A glutamine on one of the target's helices sat where two nanobody loops met, hydrogen-bonded to the backbones of both CDR1 and CDR3. The target was an AraC-family transcriptional regulator from a Synechococcus strain, possibly a single domain of that protein.

Target sequence: MDDLGRTIFSSRSSISQSCREQVGIGPMALLKQIRLQQVHHALRHREKRQLLACDTVQEVANHFGFHSRNHFARDYRNLFGEAPRQTLARSAA

Starting nanobody: QVQLVESGGGLVQAEGSLRLSCLVSGDTIDNYSLGWYRQAPGKQREFVARISSTGNTLYADSVRGRFTISKDNSKKTLYLQMGSLQPEDTAVYYCRLSGWSSYWGQGTQVTVSS

The two are predicted to dock like this:
Amino acid sequence: MDDLGRTIFSSRSSISQSCREQVGIGPMALLKQIRLQQVHHALRHREKRQLLACDTVQEVANHFGFHSRNHFARDYRNLFGEAPRQTLARSAA
Amino acid sequence: QVQLVESGGGLVQAEGSLRLSCLVSGDTIDNYSLGWYRQAPGKQREFVARISSTGNTLYADSVRGRFTISKDNSKKTLYLQMGSLQPEDTAVYYCRLSGWSSYWGQGTQVTVSS
């Protein structure tokens, strides 16, 4: 009766807490980190960009679900220590 | 302010051809990824084709070899040349301009009769 309802609500809360305890961040923040890693990989690898038909930082970011330039740029720099265009420039070398 | 207007849809017999156009106003298209999507009745909108800012193209498997996406930056126009059309291609076709902001057209109906 209410055990299923409480279990469902508990399991969403428990998943978030377990993720934070084991990974150090919540599941939504972890997903964002994974998407940022995918962007970084694509910016580093021209063959990946060609496969995705993405050539610019904007196109790669949009492909992986980033639609706010300022939030993306801040989060990317926080994670990788450089701007996305700097990562892209190294792959052209 | 940015507006996209599709045209070129209509009724066509199977194995026929159509050329869709999407005119963009309110901005240039040079730095955007542009694409075509379609939605058949009762189905989710699905990807058809994309062209990057520098001209690289990507096609859905279902249209590869039959459809050609292209653009003309000076005319601010995106095109979709559709060949070997089948009844399964019947849908409303939407153009999309993808930058940090995304913009959609109102759609144009394509109906392929057997």

All structures and outcomes here came from computational predictions of the interface, not from measurement. Residues are numbered sequentially along each chain, not by an antibody scheme. Each trial made swaps in the template, meaning the best nanobody so far.

## Trial 1: S52I/N56D/T57E/W100L

The binder's Ser52 and Asn56 hydrogen-bonded to target Asp55, while Asn56 and, faintly, Thr57 met Ala53. Its Trp100 lay against target Gln58, Ala61, His67, Ser68, Arg69 and Phe72. Against the template, the variant lost on predicted affinity. It had no reliable pose, and either the lost polar groups or the lost ring could have been responsible.

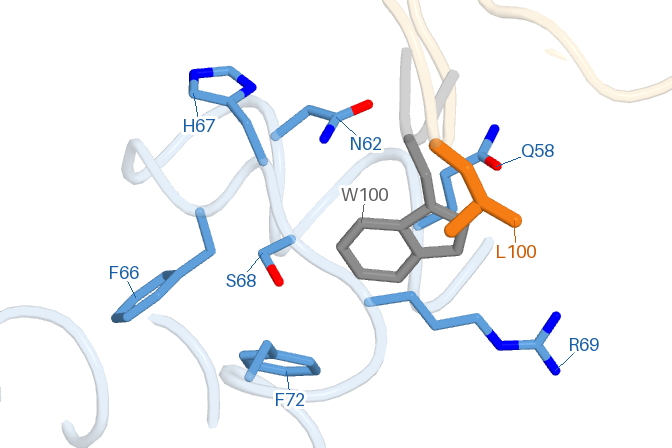
W100L overlaid on the earlier pose, with the old side chain gray, the new one orange and target residues, including His67 and Phe72, blue. Dashes in these pictures mark polar contacts in a single prediction; only those that persist from model to model count as bonds in the text.

## Trial 2: N31Y/S52W/S53T/N56H

The binder's Asn31 backbone bonded to target Gln58, its Ser53 to Glu59, and its Ser52 and Asn56 to Asp55. The variant's modelled hold on the target was looser. Its placement was uncertain, perhaps because larger side chains crowded the acidic patch.

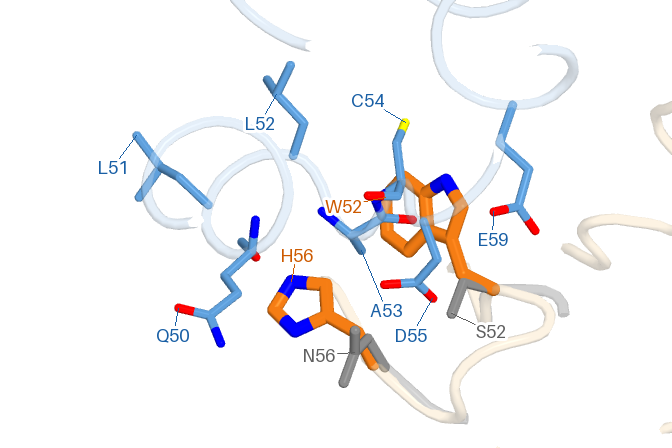
S52W and N56H overlaid on the earlier pose, near target Ala53, Asp55 and Glu59.

## Trial 3: R50Y

Arg50 in CDR2 hydrogen-bonded to the backbone of target Leu52. The swap seemed to leave computed affinity lower. No dependable pose emerged; a rigid tyrosine probably could not copy arginine's flexible reach to the backbone.

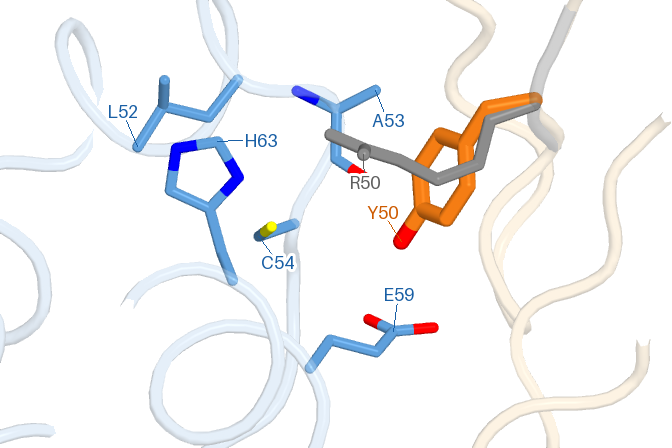
R50Y overlaid on the earlier pose, near target Leu52 and His63.

## Trial 4: S52L/G99I

The binder's Ser52 bonded to target Asp55, and its Gly99 grazed Gln58 and Asn62. The variant showed poorer predicted binding and could not be placed with confidence. Leucine cannot replace serine's hydrogen bond, although isoleucine's bulk may also have mattered.

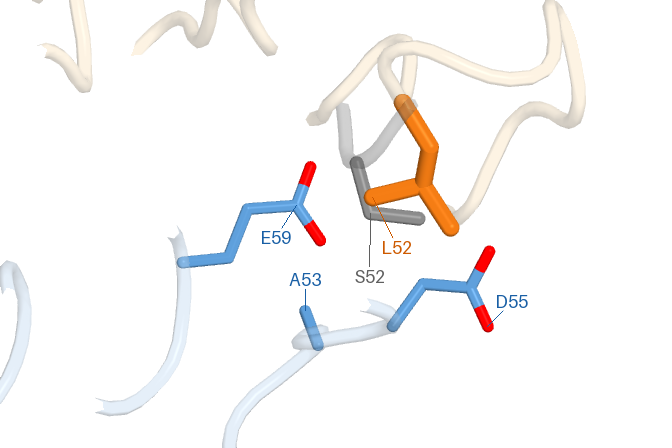
S52L beside target Ala53, Asp55 and Glu59.

## Trial 5: G99A

Gly99 in CDR3, only just touching target Gln58 and Asn62, was swapped alone. Predicted binding was enhanced, and the variant became the template. The Ala99 backbone bonded to both residues, while binder Trp100 gained contact with target Phe66 and lost its backbone bond to Gln58. Alanine, being less flexible than glycine, may have steadied the loop.

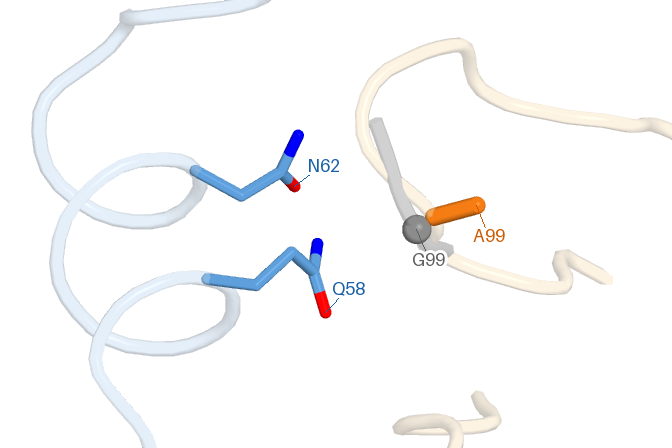
G99A beside target Gln58 and Asn62.

## Trial 6: S33P/R50S/S53D/L58Y

The binder's Ser33 and Ser53 met target Glu59, its Arg50 bonded to Leu52 and His63, and its Leu58 brushed Leu51 through Ala53. Modelled recognition was far poorer than in the template. There was no trustworthy pose, but shortening Arg50 and putting an acid beside Glu59 were both plausible causes.

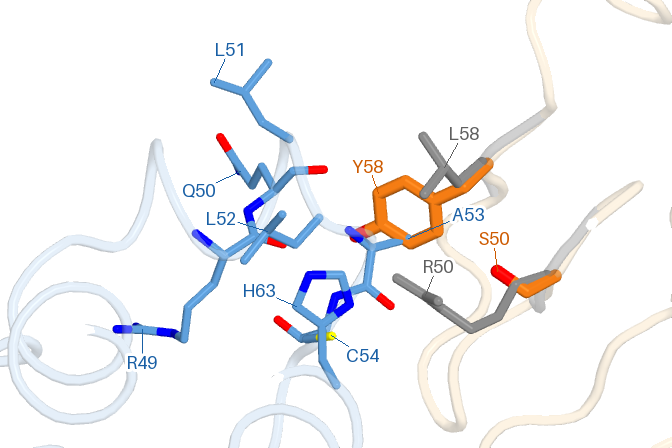
L58Y and R50S overlaid on the earlier pose, near target Leu51, Leu52 and His63.

## Trial 7: S53H

Ser53 in CDR2 bonded to target Glu59 through both backbone and side chain. The variant lost to the template on predicted affinity. His53 kept the backbone bond and rested against target Asp55 and Thr56, but the side-chain bond disappeared, as did binder Ala99's bond to Asn62. The added packing apparently did not repay those losses.

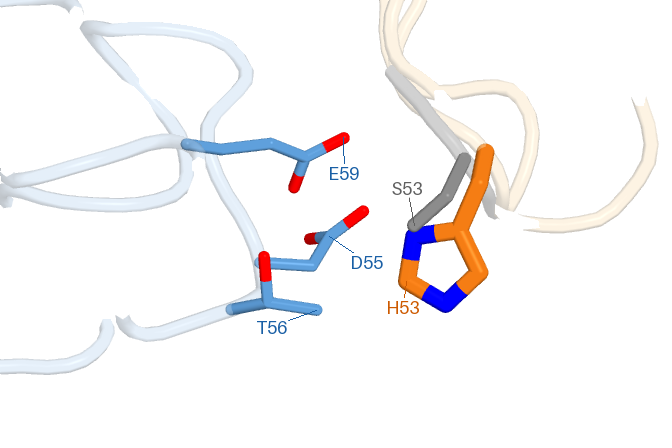
S53H beside target Asp55, Thr56 and Glu59.

## Trial 8: S53N

The same serine, bonded to target Glu59, became asparagine. Judged against the template, the computed hold was looser. The pose was unresolved, but together with S53H this suggested that Glu59 suited a short hydroxyl better than a longer hydrogen-bond donor.

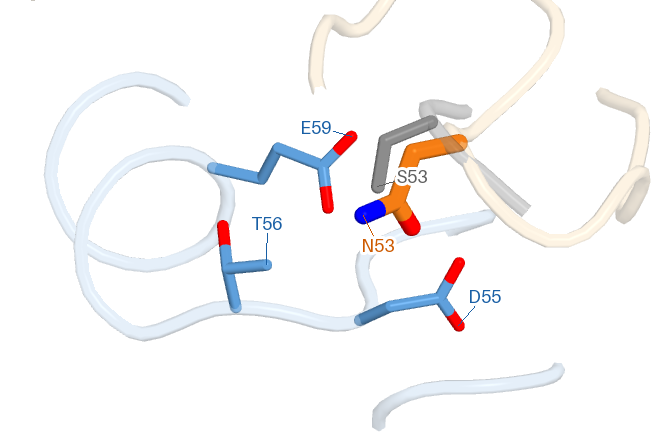
S53N beside target Asp55, Thr56 and Glu59.

## Trial 9: S52K/S53R/S98Q/W100F

The binder's Ser52, Ser53 and Ser98 bonded to target Asp55, Glu59 and Gln58 respectively, and its Trp100 covered the patch around Phe72. These swaps left expected affinity far lower, with no credible pose. Long basic side chains may not have fitted despite the nearby acids, and phenylalanine offered less surface than tryptophan.

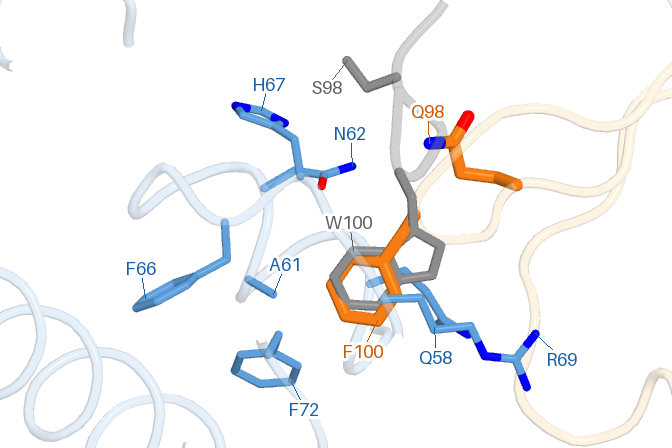
W100F and S98Q near target Gln58, Phe66, His67 and Phe72.

## Trial 10: N31S

Asn31 in CDR1 had no lasting target contact in this template. The variant showed essentially unchanged predicted binding and was not kept. Serine made no steady contact either, which probably explained the tie.

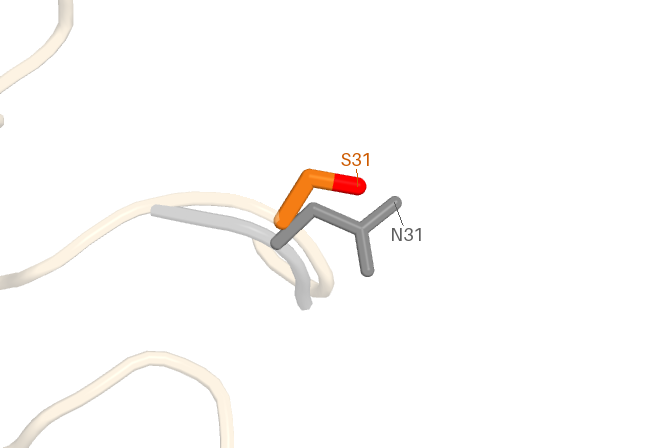
N31S, with no target residue near enough to draw.

## Trial 11: S98D/S102L

In CDR3, the Ser98 backbone bonded to target Gln58, and Ser102 grazed target Asn62. Modelled binding was enhanced, and both swaps entered the template. Asp98 kept the backbone bond, Leu102 settled against target His67, and binder Ser33 gained a bond to Glu59, although Ala99 lost its bonds to Gln58 and Asn62. Leucine's packing on the histidine was a plausible cause, but neither swap was tested alone.

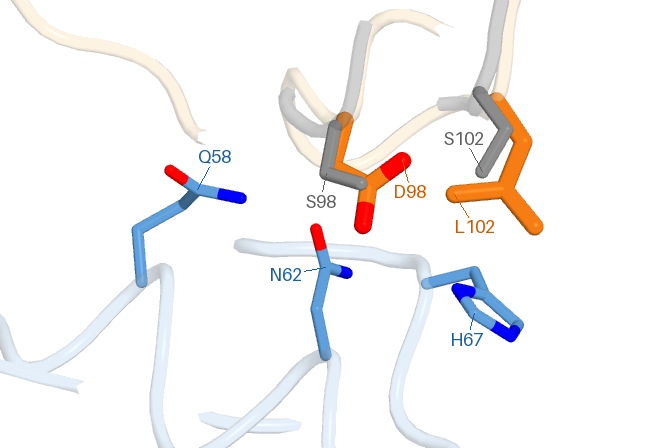
S98D and S102L beside target Gln58, Asn62 and His67.

## Trial 12: R50Y/L58I/D98G/W100K

The binder's Arg50 bonded to the target backbone at Leu52 and Ala53, which its Leu58 skimmed. Its Asp98 bonded to Gln58, and its Trp100 covered the aromatic patch, with backbone bonds to Asn62 and His67. Predicted recognition was far poorer than in the template, and no clear pose formed. R50Y had already hurt alone, and lysine was probably a poor substitute for a broad ring.

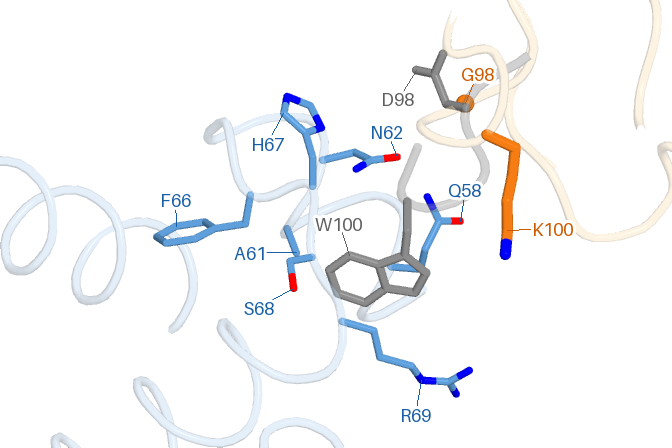
W100K and D98G overlaid on the earlier pose, near target Gln58, Phe66 and His67.

## Trial 13: S52K

Ser52 in CDR2 hydrogen-bonded to target Asp55. Against the template, the variant lost heavily on computed affinity and had no reliable placement. Although lysine complements an acid in charge, this position apparently needed serine's small size or precisely placed hydroxyl.

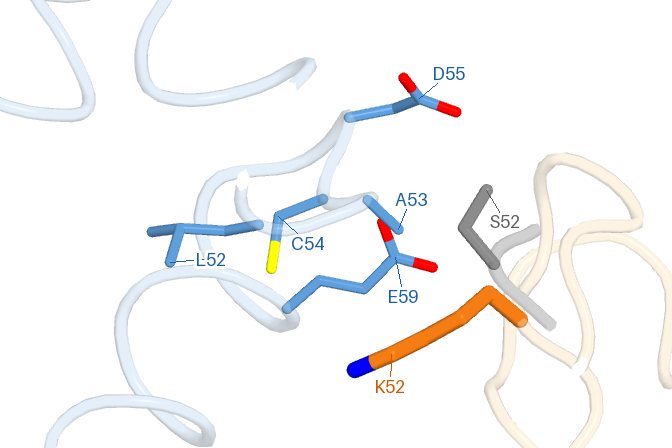
S52K near target Ala53, Asp55 and Glu59.

## Trial 14: N56S

Asn56 in CDR2 rested on target Ala53 and bonded to Asp55. The variant's predicted hold was firmer, and it became the template. Ser56 kept the Ala53 contact but not the bond, so the contacts did not explain the gain.

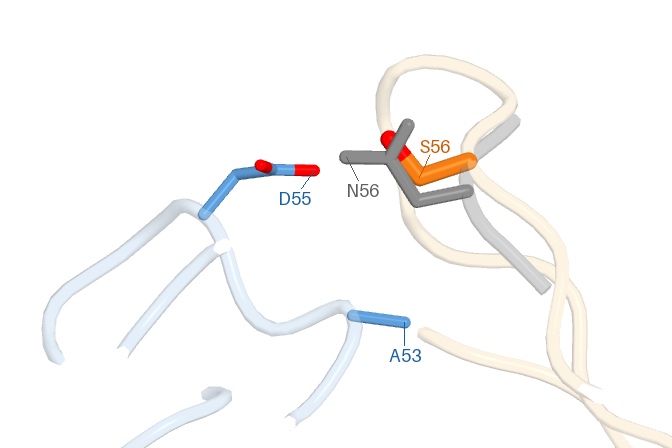
N56S beside target Ala53 and Asp55.

## Trial 15: D30S/N31S/T54R/S101R

The binder's Thr54 lay against target Asp55 and bonded to it. Its Asn31 and Ser101 brushed Gln58 and His67 respectively, and its Asp30 had no steady partner. The swaps seemed to leave modelled affinity higher, and all were carried forward. Arg54 leaned on Asp55 without the hydrogen bond, and the others gained no contacts. A more positive binder may have suited the acidic patch, but no single swap could be credited.

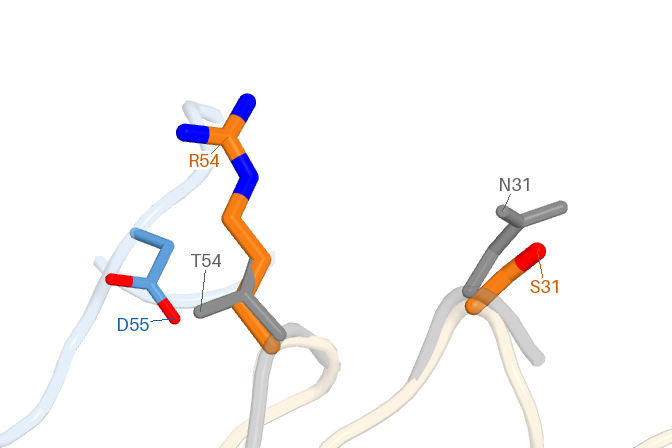
T54R and N31S, shown with target Asp55.

## Trial 16: Y32K/R54L/A99G/R101K

The binder's Tyr32 lay against target Gln58 and its Arg54 against Asp55. Its Ala99 grazed Gln58 and Asn62, and its Arg101 grazed His67. The variant showed far poorer predicted binding. Lys32 only skimmed Gln58 and Glu59, and Lys101 had no steady contact, though Leu54 met Asp55 and added a backbone bond. Binder Trp100 lost its Phe66 contact and its bonds to Asn62 and His67, possibly because glycine loosened CDR3 again.

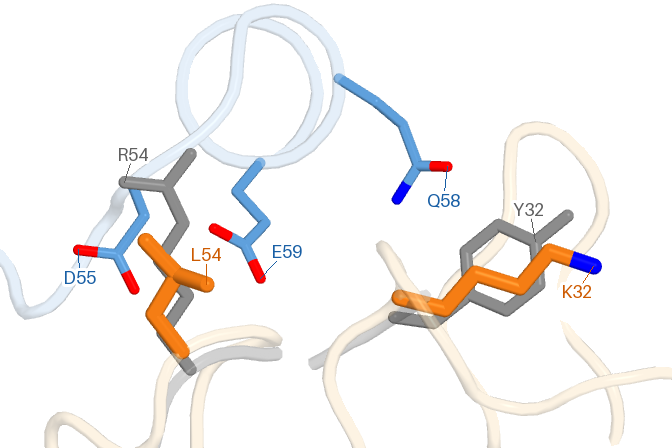
R54L and Y32K near target Asp55, Gln58 and Glu59.

## Trial 17: R50Y/S56V/D98E/A99L

The binder's Arg50 bonded to target Leu52, its Ser56 rested on Ala53, its Asp98 bonded to Gln58, and its Ala99 brushed Gln58 and Asn62. Computed recognition was far poorer than in the template, with no convincing pose. R50Y probably contributed, and leucine may have been too large at position 99.

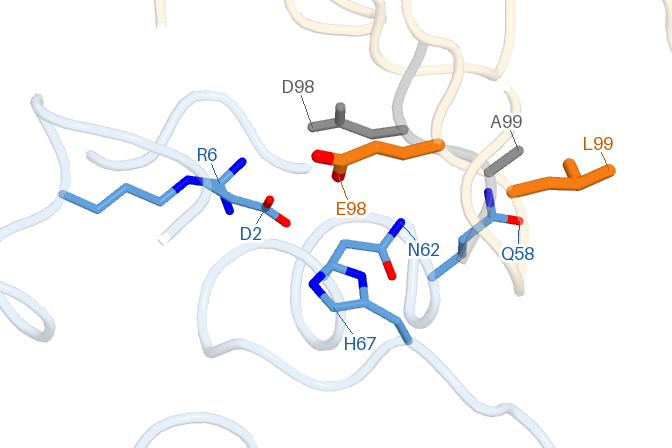
D98E and A99L near target Gln58, Asn62 and His67.

## The resulting design

The best design was the template from trial 15, carrying D30S/N31S/T54R/N56S/S98D/G99A/S101R/S102L. It was predicted to bind far better than the start, and its interface was modelled with confidence.

Final nanobody: QVQLVESGGGLVQAEGSLRLSCLVSGDTISSYSLGWYRQAPGKQREFVARISSRGSTLYADSVRGRFTISKDNSKKTLYLQMGSLQPEDTAVYYCRLDAWRLYWGQGTQVTVSS

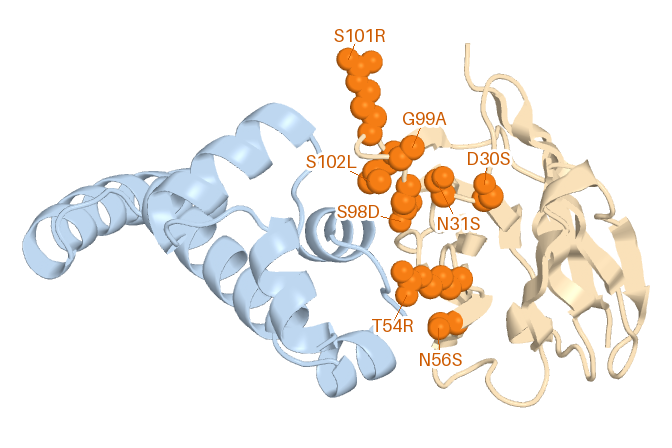
The final complex, with the target pale blue, the binder pale orange and side chains that differ from the start as orange spheres.

## What the predictions favored

In CDR2, the predictions favored serines at binder positions 52 and 53, bonded to target Asp55 and Glu59, and an arginine at 50 reaching the Leu52 backbone. Every single swap at these positions lowered predicted affinity. Serine was preferred over asparagine at 56, and arginine was accommodated at 54. In CDR1, Tyr32 and Ser33 met target Gln58 and Glu59, though neither was varied alone.

In CDR3, they favored alanine over glycine at 99, next to Trp100 spread across the target's patch around Phe66, His67 and Phe72. Every variant lacking that tryptophan fared worse, although each carried other swaps. Asp98 and Leu102 helped as a pair, with the leucine against target His67.

The predictions argued against tyrosine at binder position 50, larger side chains at 52 or 53 even when their charge complemented the target, and, less certainly, bulk at 99 or a smaller side chain at 100.